Student: How does a small protein grip a helical surface where charged and polar side chains surround a few hydrophobic patches? That is the problem at this site on a cyclodeaminase/cyclohydrolase domain-containing protein from Marinilactibacillus.

The target sequence is: MIEQSISAYLNQLQSKEGMPGGGSATAIIGAMSSALGHMISDIQKDKKNFKEYKNDLERITKETKKIRTRFEALSEEDAVAFEPVSKAYKLPKETDEQIRNRQEAIESGLKGATQPPLEMMKETLKLIDLYKELRRIDIKGSIVNDIAVGVLFAKTTLQSAYLNVLVNTDFIKNEQIKIELEGLGNAYLVQGETKADQIYADTKYYLVHKKWPALD

The starting minibinder, 64 residues long, is: SKPVPEMTIEELAELAFKLFMREVRPEMADAVSSGKADKATRKKYRRYFRAFRRVVLENMLPFM

The two are predicted to dock like this:
């Protein structure tokens, strides 16, 4: 439950019980990135020099809140997503029919367990696009550091969720399904990394030079 | 090949697939690109491309 204290969550995460695990934690990093993006856009939307961007900043403020809420839900969804796989591994395997039924249940469960991390990647792409909009605005001052931090958290979420896709697909024997899931994850990863890396480079440039590099 | 900004979504899907397969199935990718793949391997590679293209067309357009 996300309504618990950070300390209580971290006590669970570090425990030998193994739940919540790294997948659930990945979504929480995504939620933190969303919250930072929300704070930045909410602050900037009320500034006089950003009057022409006010509608865009209000939209970004609303969208980052929605994305944060979605990451919080995905954290809980991922925490239980492997249960059907665990149950399928316990099915009987004495007859040829039982072996086939067990394998089908395992494959179905793995496809389902792959959905939360894939959806985390999709949400992260939405979030990175919002950070790209923030980069395009001439935001000034030390708050630019929070753009850099937020996009690093988004990239971490993207990369970590991709690894969680691979953890599940590694066990999938149906090569067609495996290629579909891994391929989609790879497409999300390449697109998101490319955008996030450019935003990070631009914010780093700003922190060093006190001006934005030219947009492409 | 075309610069990325001038490619169709289908051309981007094909390029992305080739790069993906070099990473995740390097022996198959090498065999196909060198012309040394047997018939069964070429058939699998084409089937994988069609699946990959479908997921790209269905899911990636908003981000491109």

Tutor: Every structure and outcome here is a computed prediction, untested by experiment. We compare each candidate with the reference, meaning the best design so far. Residues numbered above 100 belong to the target.

Student: How does R25H stack up against the starting design on binding?

Tutor: Roughly level, by prediction. In a binder loop, R25 forms a salt bridge with target E175 but lies near the like-charged K178. Histidine only brushes E175 and I179, so losing an attraction and a repulsion may cancel out. R25 stays.

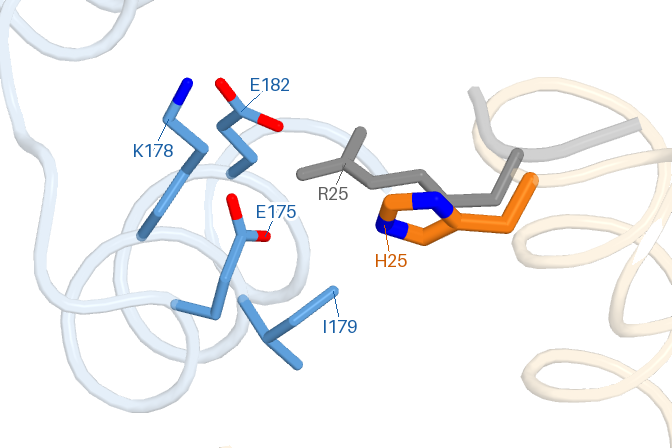
R25H near target E175, K178, I179 and E182, with the old side chain gray, the new one orange and target residues blue. These views use one predicted model apiece and draw its polar contacts as dashes; some don't hold up in repeat predictions, and the text doesn't count them.

Student: Does the candidate with F20W and R47K hold the target more tightly?

Tutor: Seemingly not; its predicted grip loosens. In the binder's first helix, tryptophan meets the same target residues as F20: I179, E182, G183 and N186. In the third helix, lysine hardly reaches Q176, where R47 rests, and binder A51 loses contact with E180. Either mutation could be responsible, and neither is kept.

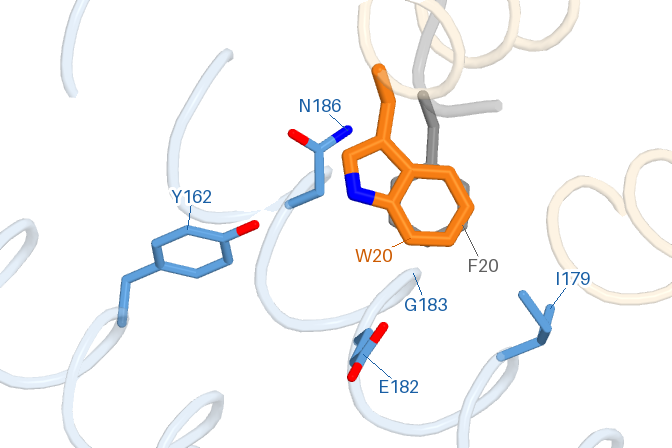
F20W beside target I179, E182, G183 and N186.

Student: Should R54T with F63E bind worse than the reference?

Tutor: Yes, it is predicted to bind far worse. In the third helix, R54 pairs with target E180, while F63 lies against K122, L125 and K126 and makes backbone hydrogen bonds to Q191 and K195. The candidate has no reliable bound arrangement, so I can only infer that losing the charge pair, the ring or both is costly.

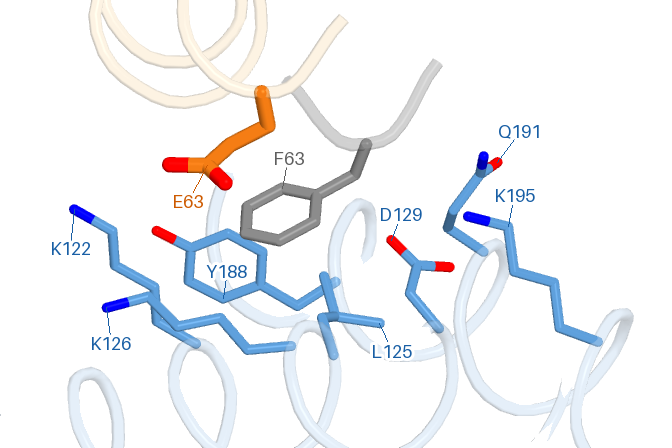
F63E overlaid on the earlier pose, near target K122, L125, K126 and D129.

Student: If F20Y and M60L are made, does binding suffer?

Tutor: Yes, predicted binding suffers. Tyrosine adds a hydroxyl to the ring beside target E182, and leucine replaces the flexible third-helix methionine that fits against A187, Y188 and Q191. With the candidate's placement uncertain, contacts cannot tell us which matters.

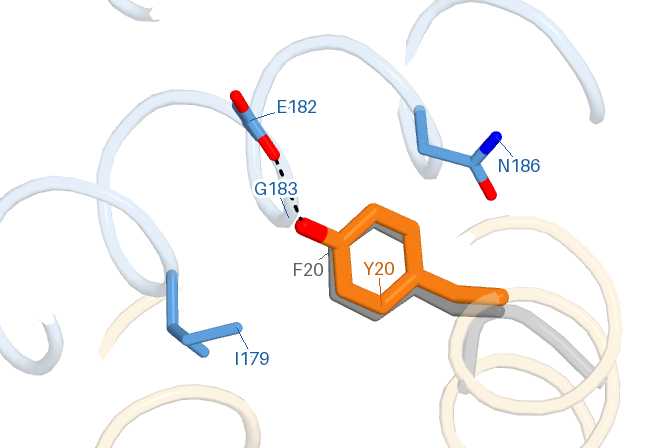
F20Y beside target I179, E182, G183 and N186.

Student: Say we put in R47L and F63E. Gain, loss, or no real change?

Tutor: A large predicted loss, with no dependable pose. Leucine replaces the arginine resting on target Q176, and glutamate again replaces the ring. Nearby lysines might seem to welcome an acid, but their hydrocarbon stems and L125 probably offer a greasy surface, and the acidic D129 is close.

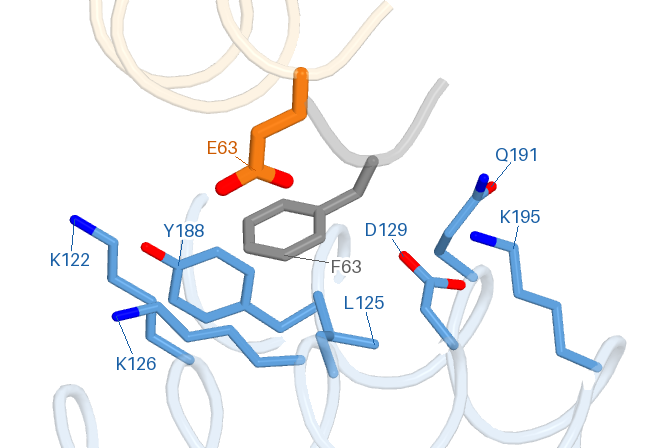
F63E superimposed on the earlier pose, beside target L125, K126 and D129.

Student: How does V55H with F63V compare with the reference?

Tutor: Far behind in predicted binding. Binder V55, in the third helix, sits against target E180 and L184, where histidine may be too bulky or polar. Valine at 63 stays hydrophobic but lacks the ring's reach. Both explanations are guesses, since no clear complex emerges.

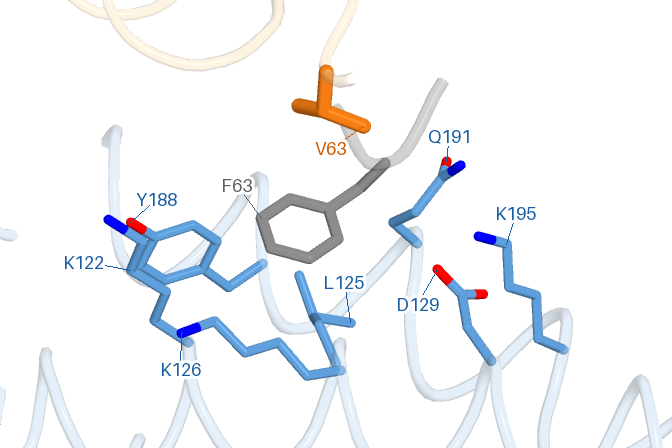
F63V laid onto the earlier pose, near target K122, L125 and K126.

Student: Do N59L and F63E tighten the hold?

Tutor: Apparently not; the modelled hold is far looser, and the pose is unsettled. Binder N59 touches target L184 from the third helix, so leucine looks chemically reasonable there. Any benefit may be swamped by losing F63.

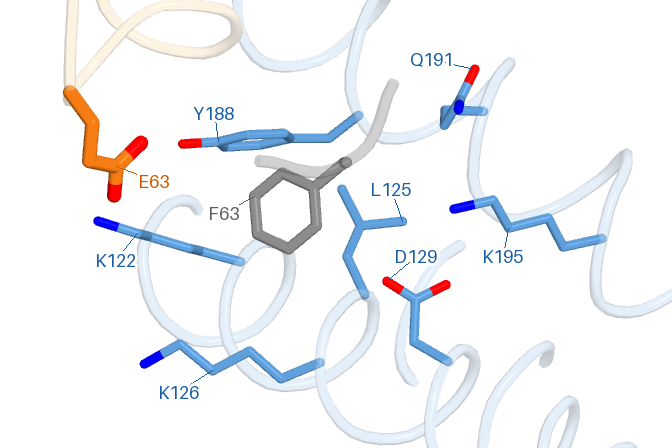
F63E placed on the earlier pose, among target K122, L125, Y188 and K195.

Student: Should we expect worse binding from F20V, M60V and F63W together?

Tutor: Yes, the prediction is far worse. Valines shorten the side chains reaching target I179 and Y188 and generally suit helices poorly, while tryptophan enlarges the ring beside L125. Without a trustworthy pose, those effects cannot be separated.

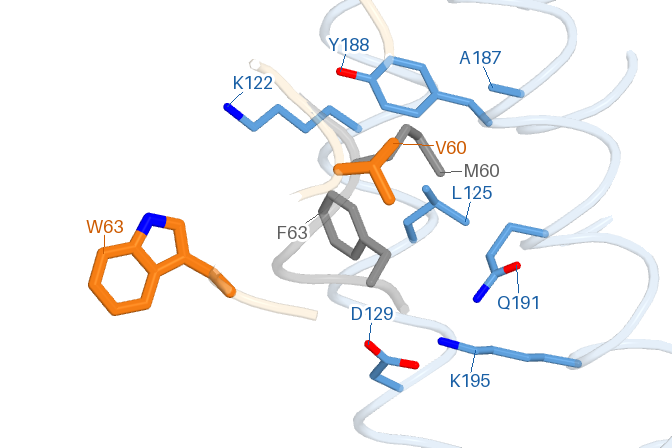
F63W and M60V overlaid on the earlier pose, near target L125, A187, Y188 and Q191.

Student: Would binding suffer with Y48L and M64D?

Tutor: Yes, computed binding suffers greatly. Binder Y48 lies against target E175 and I179 from the third helix, while the terminal M64 only grazes Q191. Losing the ring's broad surface is a plausible cause, but the added charge could matter too, and the candidate cannot be placed reliably. The starting design remains the reference.

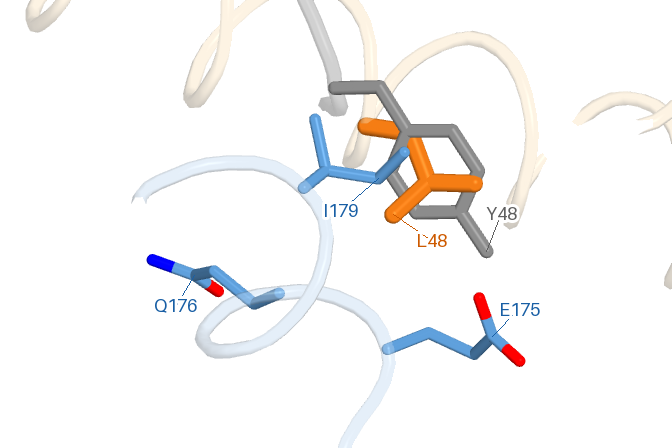
Y48L beside target E175, Q176 and I179.

Student: Suppose we make F52Y alone. Gain, loss, or no real change?

Tutor: A predicted gain. Both rings lie over target G183 from the third helix, where glycine's lack of a side chain leaves room. Binder R25 also gains a salt bridge with E182. The hydroxyl may suit the polar surroundings, though this residue's own contacts do not explain the gain. This candidate becomes the reference.

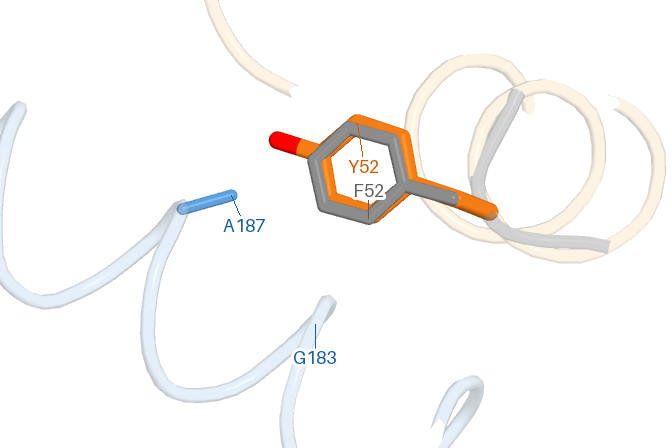
F52Y beside target G183 and A187.

Student: Where does F20L with M60R stand against that reference?

Tutor: Far behind it, as predicted binding goes, and with no convincing pose. Leucine removes the ring against target I179 and G183, and arginine brings charge to methionine's seat on A187 and Y188. Either could spoil the fit, and both are dropped.

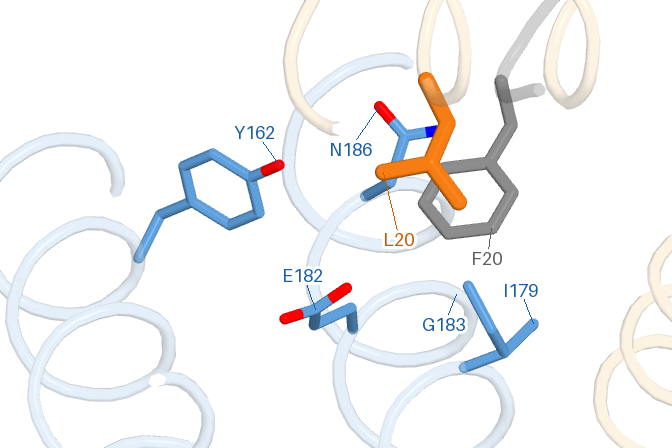
F20L near target I179, E182, G183 and N186.

Student: Does A51I hold on more tightly?

Tutor: Seemingly yes, in the prediction. Alanine in the third helix touches target Q176 and E180; isoleucine keeps both and reaches I179, probably adding useful hydrophobic burial. Meanwhile binder Y52 gains a hydrogen bond to N186, and binder E23 loses its own bond to that residue. A51I carries forward.

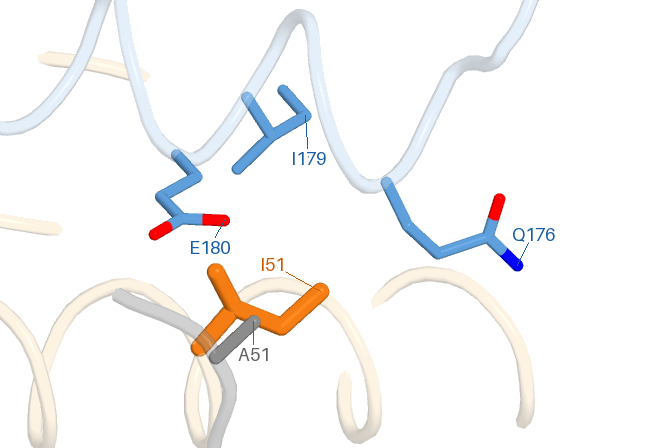
A51I beside target Q176, I179 and E180.

Student: Should A16T with F20Y bind worse than the reference?

Tutor: No, it is expected to bind better. In the first helix, A16 has no consistent contact, whereas threonine meets target V190 and makes a backbone hydrogen bond to N186. Y20 hydrogen-bonds to E182 and stays against E182 and N186, giving up I179 and G183.

Elsewhere, binder L19 reaches V190, F63 reaches Y188 and R47 pairs with E175, while R25 parts from K178 and E182, and I51 from E180. Both mutations are kept. Since F20Y fares worse alongside M60L, its accompanying mutations or the background evidently matter, and we cannot credit it alone.

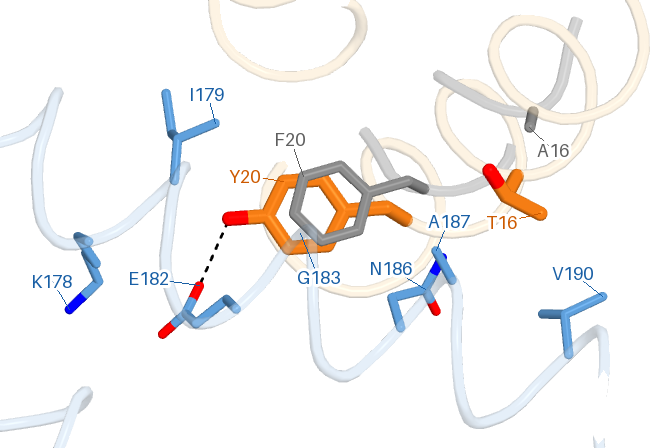
F20Y and A16T near target I179, E182, N186 and V190.

Student: If S1K and R25K are made, does binding suffer?

Tutor: No, predicted binding holds steady. The binder's first residue has no lasting contact either way. K25 only skims target E175, losing arginine's salt bridge, while binder T16 picks up A187. As with histidine, that bridge looks dispensable. The reference is unchanged.

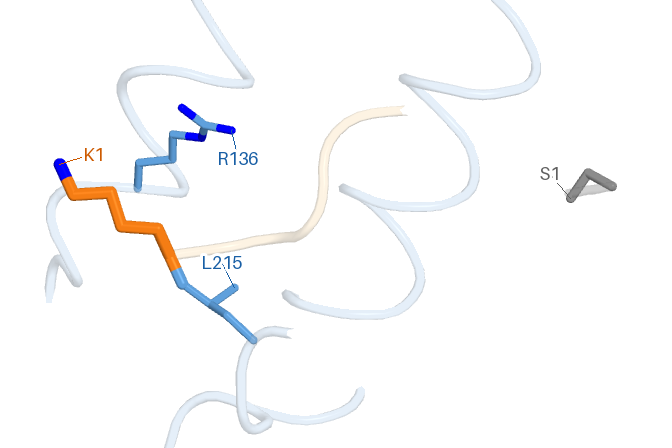
S1K with the old binder laid onto the new pose, showing target R136 and L215.

Student: Say we introduce E6Q, L12F and V24T. Gain, loss, or neither?

Tutor: A computed gain. In the first helix, L12 scarcely meets target Q191, whereas phenylalanine settles against A187 and Q191. Loop position 6 still has no steady contact, and position 24, ending the first helix, still just brushes E182.

Binder Y20 and R25 gain contact with I179, while L19 loses V190, and R47 and Y48 lose their salt bridge and hydrogen bond to E175. The larger ring is a plausible cause, but it is not isolated. All three carry forward.

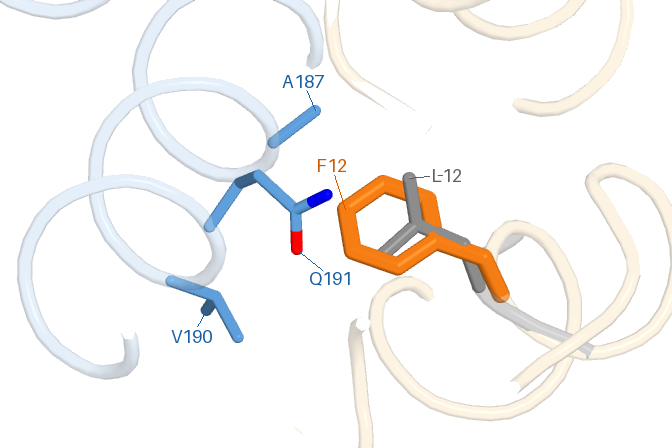
L12F beside target A187, V190 and Q191.

Student: How does P5T with L15Y stack up?

Tutor: Ahead on predicted binding. The loop proline rests on target T194, whereas threonine only grazes Q191, T194 and K195. In the first helix, position 15 goes from no regular contact to a light touch on V190. These contacts do not explain the improvement. Both mutations are kept.

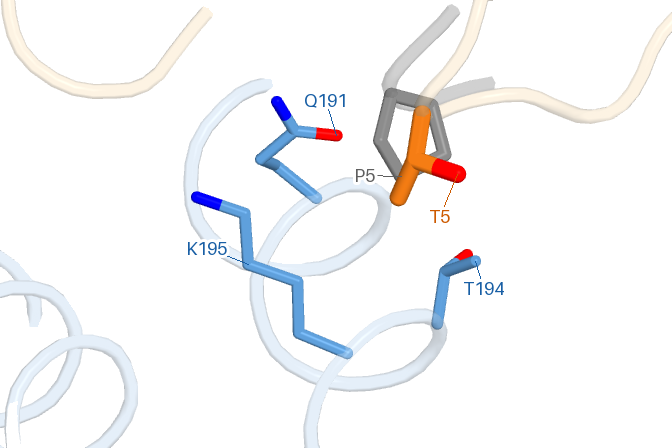
P5T near target Q191, T194 and K195.

Student: Which design is best overall?

Tutor: That last candidate, combining P5T, E6Q, L12F, L15Y, A16T, F20Y, V24T, A51I and F52Y. It is predicted to bind far better than the start, with a confidently modelled interface.

Its sequence is: SKPVTQMTIEEFAEYTFKLYMRETRPEMADAVSSGKADKATRKKYRRYFRIYRRVVLENMLPFM

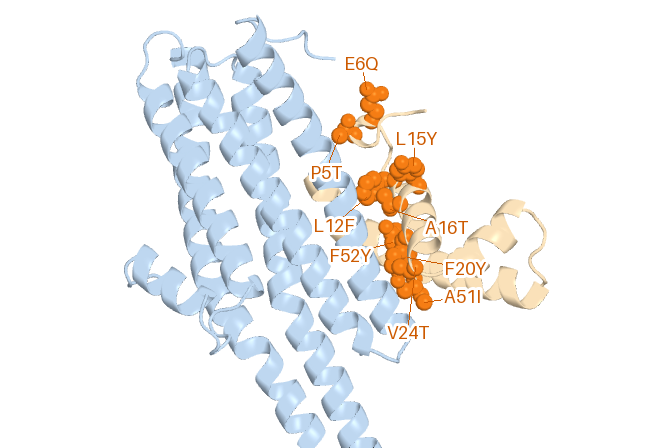
The whole final complex, with the target pale blue, the binder pale orange and side chains that differ from the start as orange spheres.

Student: So what does this target want from a binder?

Tutor: The predictions favor hydrophobic coverage edged with polar partners. On the binder's third helix, that means aromatic Y48 and branched I51 against target I179, Y52 over G183 with a hydrogen bond to N186, compact V55 beside N59 on L184, and flexible M60 on A187 and Y188. F63 supplies a ring for L125 and the neighboring lysines, and R54 a positive charge for E180.

On the first helix, they favor aromatic F12 against A187 and Q191, small T16 by N186 and V190, and Y20 bonding to E182. Position 25 tolerates histidine or lysine without a predicted benefit.

They argue most consistently against replacing F63, since every candidate doing so falls far behind. Candidates that replace M60, Y48, R54 or V55, or put an aliphatic residue or tryptophan at position 20, also lose predicted binding. All those warnings come from combined mutations, whereas F52Y and A51I each improve the prediction on their own.